# Reshaping a minibinder for an acidic helical site on a DUF3140 protein

The site on this DUF3140 domain-containing protein from Micromonosporaceae posed a chemical problem: its helical surface was largely polar and acidic, with few hydrophobic side chains. A binder had to cover it while compensating for the water displaced from those polar groups. Every structure and binding effect described here came from computation, and none was measured.

Target sequence: MARTTTEVDVLWQEFHTMVNMTSAQLRDWLAANPTVRGQEAPGVAREEPEGDLESMGWRVVSILGKRKTDLTTDDKQLMELVIGILQDRLANRPQAGQPADDDWRREVMLLGHDPLRAS

Starting minibinder, 90 residues: MSRRERRARVRELKRIMRQLRREARRELRRLRRHGDEELIDEILHLIEMAYRVERLLGKYGPDDPGLKKMKKMIENLRRDFERLKRRIRR

Computed backbone of the complex, before any changes:
Amino acid sequence: MARTTTEVDVLWQEFHTMVNMTSAQLRDWLAANPTVRGQEAPGVAREEPEGDLESMGWRVVSILGKRKTDLTTDDKQLMELVIGILQDRLANRPQAGQPADDDWRREVMLLGHDPLRAS
Amino acid sequence: MSRRERRARVRELKRIMRQLRREARRELRRLRRHGDEELIDEILHLIEMAYRVERLLGKYGPDDPGLKKMKKMIENLRRDFERLKRRIRR
Repeated sequence: MARTTTEVDVLWQEFHTMVNMTSAQLRDWLAANPTVRGQEAPGVAREEPEGDLESMGWRVVSILGKRKTDLTTDDKQLMELVIGILQDRLANRPQAGQPADDDWRREVMLLGHDPLRAS
Repeated sequence: MSRRERRARVRELKRIMRQLRREARRELRRLRRHGDEELIDEILHLIEMAYRVERLLGKYGPDDPGLKKMKKMIENLRRDFERLKRRIRR
């Protein structure tokens, strides 16, 4: 079923509430904070879950530069996914000062949510 | 608009969404007994949208421009529900 105008409006508002960085802010942050991959250490292969989030983050940069009327079906699907991930991460924030909190902060920043901005 | 005024408007809008959901659930119960699948799907969609709007208002309340957008969405949902009610009552 095609999405209604009301549904797209809700999705758009949800997205821009959860993603509180501008397109330029997220682009600059992603460029300055790449996921470390392909280390020259031989024989070590790691799955990089942050790499999946990083690629999603670059797609968020693209979406943030669009008008609501220009959103593709793929854009809307990504927006739903990003909103869901951020809702989950924000509901499950680690204690401040723990190493997991640093990982958590990076993960939400990759998707355009800066936890230091007023919520 | 002051912080107090914004909170009061948010509370009112949340109340409107809760009321809309309650009314929609009553209509859903009636429709399930009579099996109109199209109307059932429309009611379920409206309930979902109202829930998502209420969550937005409660968790990440909009700034003043965003509150205007939220208010417009709420009025559209209310209008959609009124049209749906008329179809159900025929």

From the binder's second helix, His45, Met49, Arg52 and Leu56 lay along target Glu7, Val10, Gln13, Glu14 and Thr17, with Arg52 forming salt bridges to target Glu14 and Glu80. Tyr60, in the following loop, covered target Thr17 and Met18. From the third helix, Met70, Met73 and Leu77 met target Thr6, Asp9, Val10 and Gln13.

Each candidate was made from, and compared with, the working design, meaning the best one up to that point. All mutations were in the binder.

## Tyr51 to Phe

Changing Tyr51 to Phe left predicted binding essentially unchanged. Neither ring at this second-helix position made lasting contact with the target, so the hydroxyl had no apparent interface role. Tyr51 stayed.

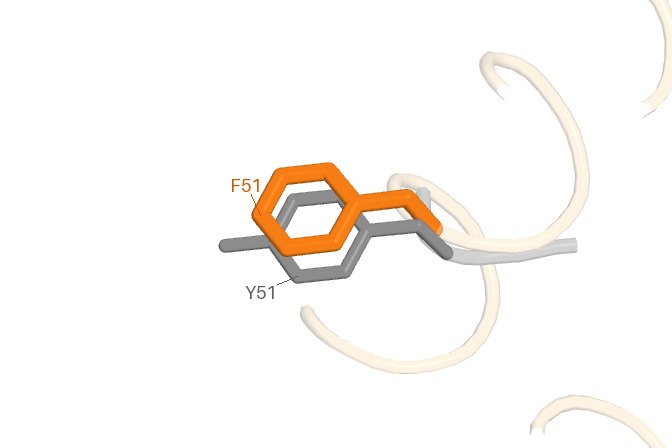
Tyr51 to Phe is shown with the old side chain gray and the new one orange; target residues, blue in close-ups, are too distant to appear here. The close-ups each come from a single predicted structure, whose polar contacts are dashed; the text counts only contacts that most of the models share.

## Met49 to Leu

Met49 to Leu was computed to be favorable and entered the working design. Both side chains rested against target Glu7 and Val10. Leucine is branched and less flexible, so it may have covered that patch at a lower cost in ordering. The gain came even though binder Arg52 lost its salt bridge to target Glu80 and binder Met70 lost contact with target Gln13.

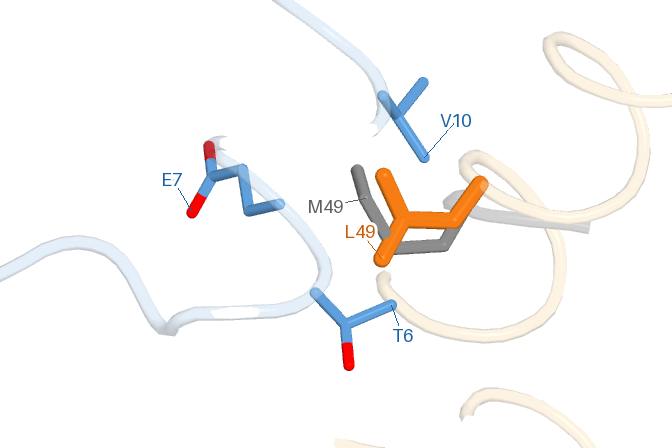
Met49 to Leu is shown beside target Thr6, Glu7 and Val10.

## Lys69 to Ala

Lys69 to Ala, in the third helix, was predicted to be harmless but brought no gain. Lysine only grazed target Gln13, as did alanine. A hydrogen bond from binder Arg55 to target Gln87 disappeared without evident cost. The working design kept its lysine.

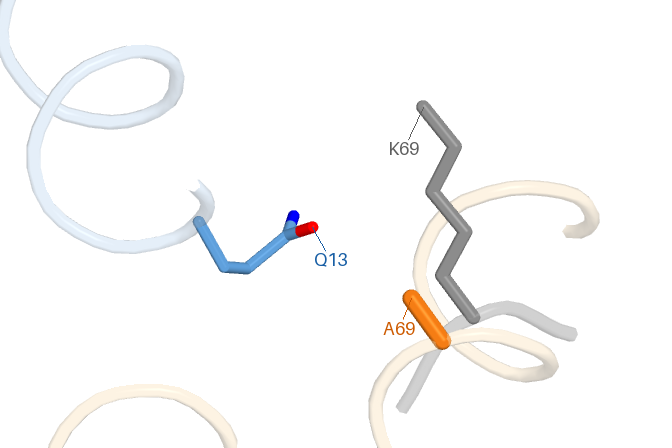
Lys69 to Ala appears next to target Gln13.

## Met73 to Ile

Predicted binding was improved by Met73 to Ile, which was carried forward. Methionine had reached from the third helix to target Asp9, Val10 and Gln13. Isoleucine kept Asp9 and Val10, while binder Lys69 and Met70 settled against target Gln13. The more compact side chain may have let its neighbors approach more closely.

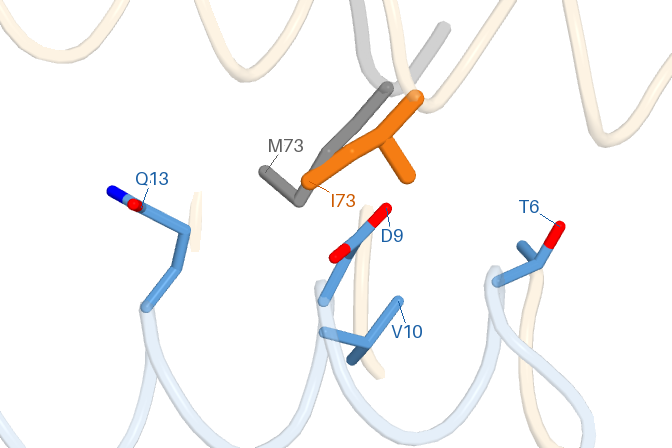
Met73 to Ile is drawn with target Thr6, Asp9, Val10 and Gln13.

## Ile73 to Val

Shortening Ile73 to Val was computed to be unfavorable. Valine still touched target Asp9 but no longer reached Val10, and binder Tyr60 lost a hydrogen bond to target Thr17. Since valine and isoleucine both branch at the beta carbon, reach probably mattered as well as compactness. Ile73 was retained.

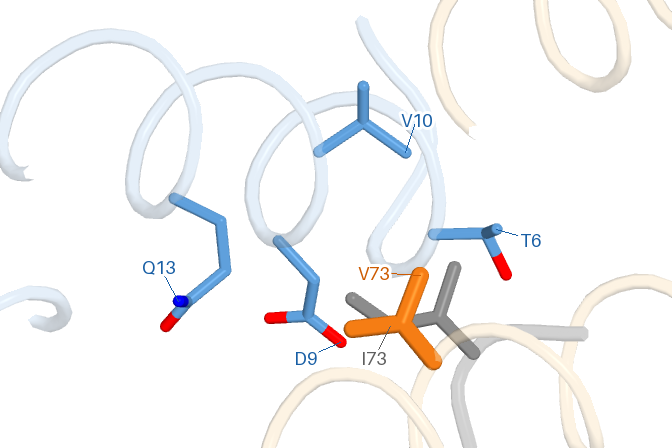
Target Thr6, Asp9, Val10 and Gln13 accompany this view of Ile73 to Val.

## Lys69 to Ala alongside Ile73

With Ile73 in place, Lys69 to Ala again made little difference to predicted binding. This time it reduced real packing against target Gln13 to a glancing touch. Binder Tyr60 gained contact with target Met18 but lost its hydrogen bond to Gln13, while binder Arg55 and Lys59 lost their interactions with target Gln87 and Thr17, respectively. These contacts seemed dispensable or offset, and the candidate was not adopted.

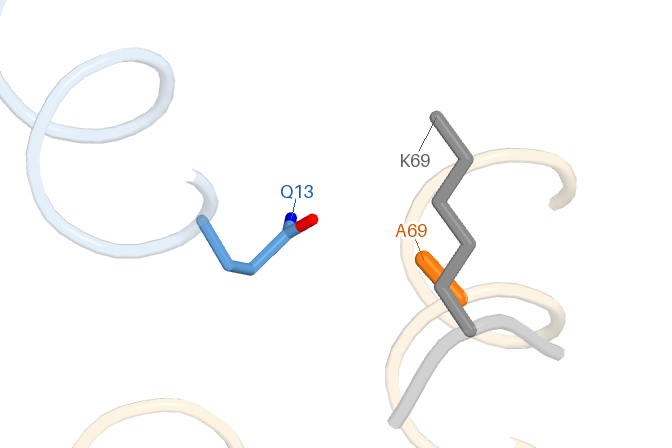
Lys69 to Ala is pictured with target Gln13.

## Arg55 to Ile

Arg55 to Ile was computed to be neutral. The second-helix arginine had donated a hydrogen bond to target Gln87, whereas isoleucine found no stable partner. That bond probably contributed little, as is common where water competes for the same groups. Arg55 remained.

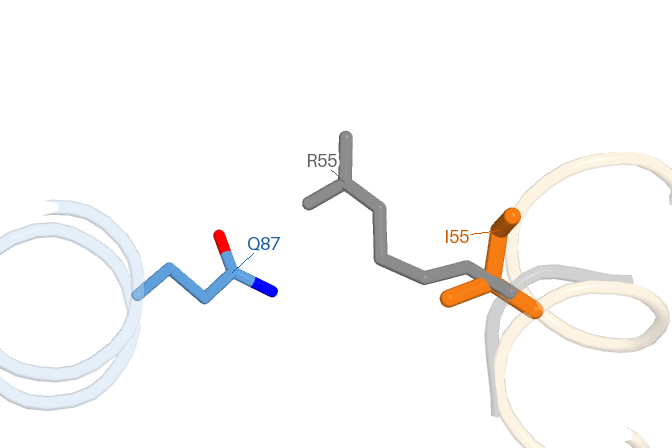
Arg55 to Ile is shown near target Gln87.

## Asn76 to Ala

Predicted binding was about the same after Asn76 to Ala. Both residues merely brushed target Thr6 from the third helix, suggesting that the amide had little to contribute. The mutation was not kept.

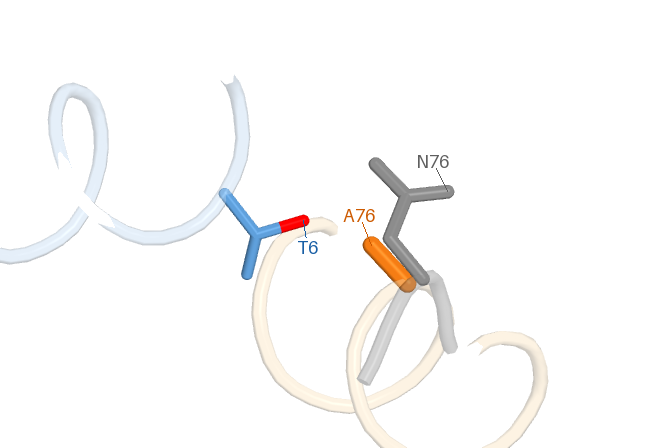
Asn76 to Ala appears beside target Thr6.

## Arg52 to Ile, Leu56 to Ile and Leu77 to Phe

The candidate combining Arg52 to Ile, Leu56 to Ile and Leu77 to Phe was predicted to be very harmful and was discarded. Ile52 still lay against target Val10 and Glu14 but could not form the salt bridge. Ile56 kept target Gln13 and Glu14 while losing Thr17, and Phe77 only skimmed target Thr6, where leucine had packed.

Binder Arg55 traded its hydrogen bond to target Gln87 for a salt bridge to Glu14. Binder Lys59 also left target Thr17, and binder Tyr60 lost its hydrogen bond to target Gln13. The damage could not be assigned to any single mutation.

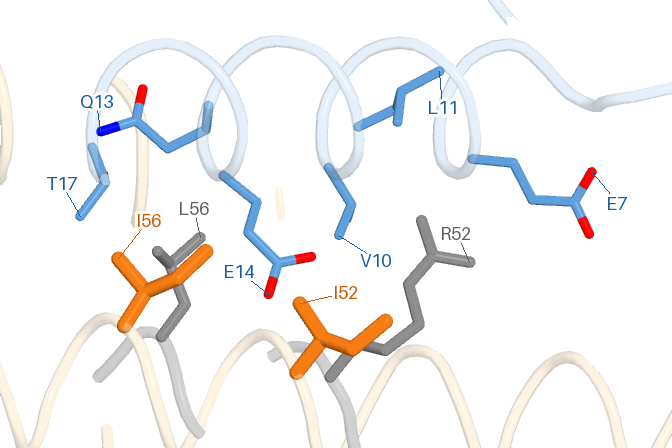
Leu56 to Ile and Arg52 to Ile are drawn with target Glu7, Val10, Leu11, Gln13, Glu14 and Thr17.

## Gly66 to Arg

Gly66 to Arg was predicted to be helpful and joined the working design. Glycine had lightly touched target Gln13; arginine extended similarly faint contact to His16 and Thr17, while binder Tyr60 lost its hydrogen bond to target Gln13. These contacts did not explain the gain. Replacing glycine may have steadied the third helix, or the positive charge may have suited the acidic site.

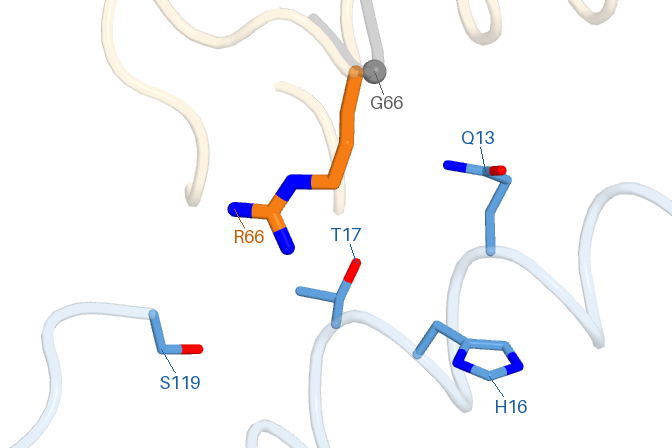
Gly66 to Arg is shown with target Gln13, His16, Thr17 and Ser119.

## Lys69 to Glu

The charge reversal Lys69 to Glu left predicted binding roughly unchanged. Glutamate packed against target Gln13, which lysine scarcely reached in this working design, but also brought negative charge near target Asp9. The effects may have canceled, though the alanine candidates suggested a generally tolerant position. Lys69 stayed.

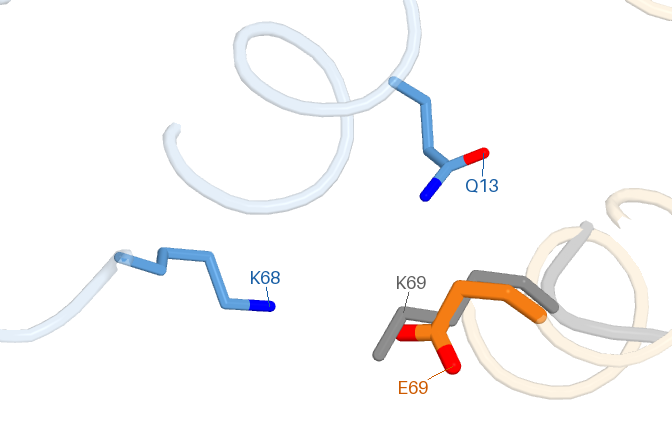
Lys69 to Glu appears with target Gln13 and Lys68.

## Tyr60 to Thr

Tyr60 to Thr reduced predicted binding and was rejected. The loop tyrosine had both covered target Thr17 and hydrogen-bonded to it, whereas threonine made no persistent contact. Threonine also carries a hydroxyl, but presumably lacked the reach and surface of the ring.

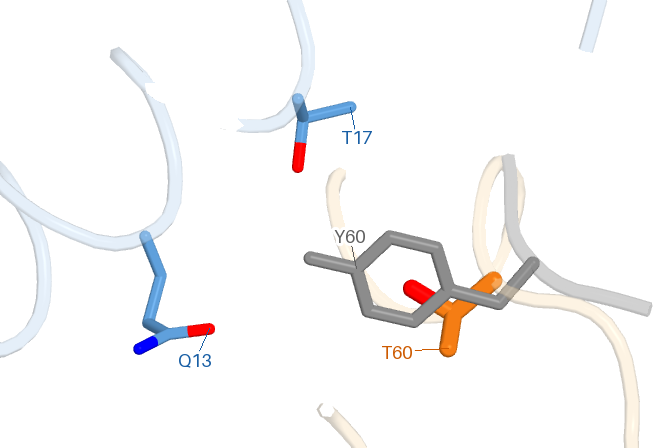
Tyr60 to Thr is pictured beside target Gln13 and Thr17.

## Leu56 to Phe

Leu56 to Phe was computed to be strongly unfavorable. Leucine had sat among target Gln13, Glu14 and Thr17. Phenylalanine kept Glu14 and Thr17 but left Gln13, extending instead to target Met18 and Gln87. The ring probably fitted this central position poorly despite its new partners, and Leu56 remained.

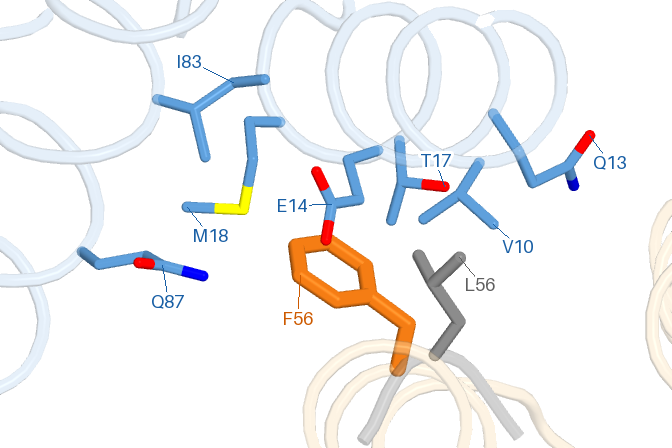
Leu56 to Phe is drawn with target Val10, Gln13, Glu14, Thr17, Met18, Ile83 and Gln87.

## Arg26 to Ala, His45 to Ile and Lys59 to Ile

Together, Arg26 to Ala, His45 to Ile and Lys59 to Ile improved predicted binding, and all were carried forward. Position 26, in the first helix, had no lasting target contact before or after. Ile45 preserved histidine's packing against target Glu7 without its hydrogen bond, and Ile59 rested on target Thr17 as lysine had. Binder Tyr60 regained its hydrogen bond to target Gln13. Nonpolar side chains may have been cheaper to bury at these interface edges, but no candidate separated the three mutations.

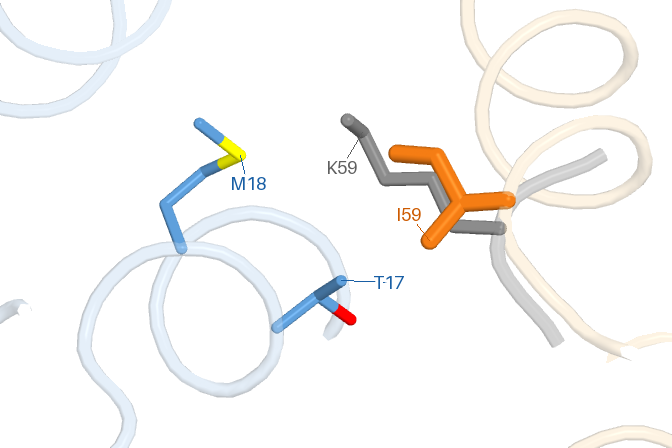
Lys59 to Ile is shown next to target Thr17 and Met18.

## Leu49 to Phe, Leu56 to Met and Asp80 to Pro

Predicted binding was sharply reduced by Leu49 to Phe, Leu56 to Met and Asp80 to Pro in combination. Previously, Leu49 had covered target Glu7 and Val10, Leu56 had met target Gln13, Glu14 and Thr17, and Asp80 had hydrogen-bonded to target Thr6. The candidate could not be placed reliably on the target, so its contacts were unknown. Proline may have disrupted the third helix, or either leucine replacement may have spoiled the fit. None was kept.

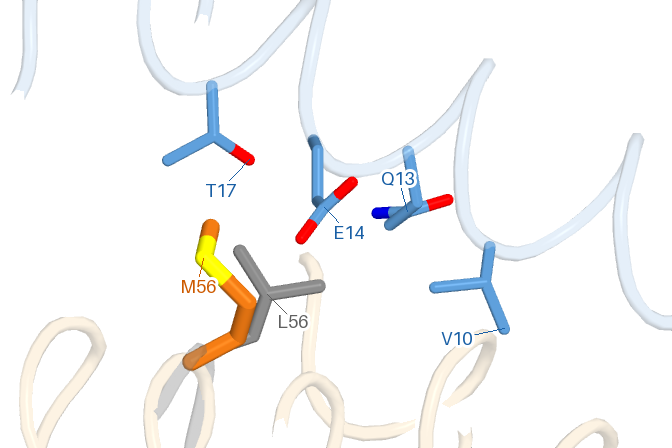
Leu56 to Met is shown with the candidate overlaid on the earlier design's pose, beside target Val10, Gln13, Glu14 and Thr17.

## Met70 to Phe

Met70 to Phe was predicted to be severely harmful and was dropped. Both side chains lay against target Gln13, so the contacts offered no explanation. The rigid ring may have crowded the third helix where methionine could bend to fit.

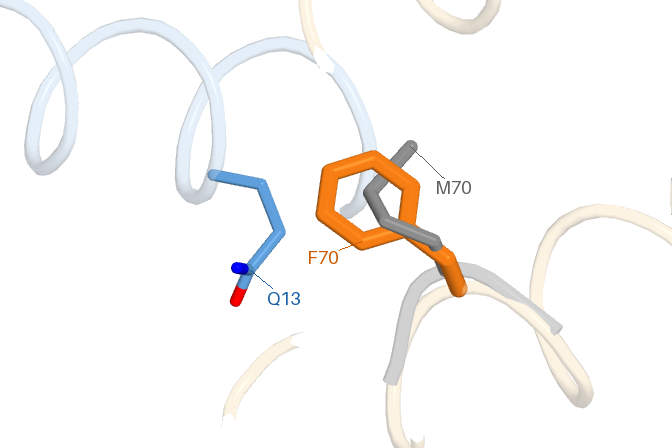
Met70 to Phe appears beside target Gln13.

## The final design

The best design overall carried Arg26 to Ala, His45 to Ile, Met49 to Leu, Lys59 to Ile, Gly66 to Arg and Met73 to Ile. Its predicted binding was greatly improved over the start, and its interface was modelled with confidence.

Final sequence: MSRRERRARVRELKRIMRQLRREARAELRRLRRHGDEELIDEILILIELAYRVERLLGIYGPDDPRLKKMKKIIENLRRDFERLKRRIRR

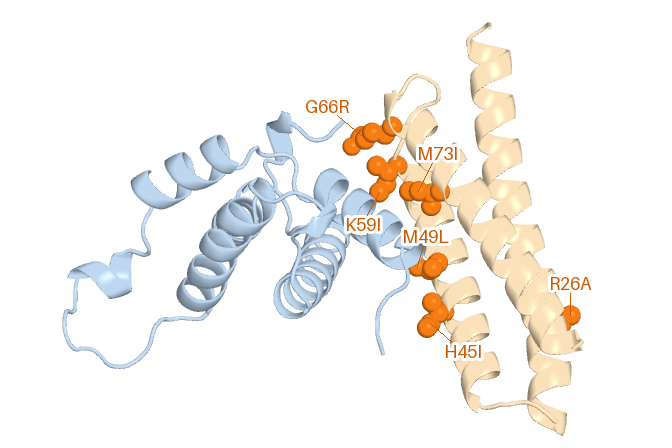
The whole final complex shows the target in pale blue and the binder in pale orange, with side chains that differ from the start as orange spheres.

## What the target wanted from a binder

The predictions favored medium-sized aliphatic side chains along this polar helix. In the binder, that meant Leu49 over target Glu7 and Val10, Leu56 among target Gln13, Glu14 and Thr17, Met70 against target Gln13, and Ile73 by target Asp9. Binder Tyr60 was preferred to threonine at target Thr17, and arginine to glycine at binder position 66. Ile45 and Ile59 were favored only as a group with Ala26.

The final model also retained salt bridges from binder Arg52 to target Glu14 and Glu80, and placed binder Leu77 and Asp80 at target Thr6, although none of these was mutated alone. Binder positions 51, 55, 69 and 76 tolerated the replacements tried.

The predictions argued against phenylalanine at binder positions 56 and 70, and against shortening Tyr60 or Ile73. Less directly, they cautioned against removing the charge of Arg52 or putting proline in the third helix. Overall, they favored side chains of fitting shape and reach over added bulk.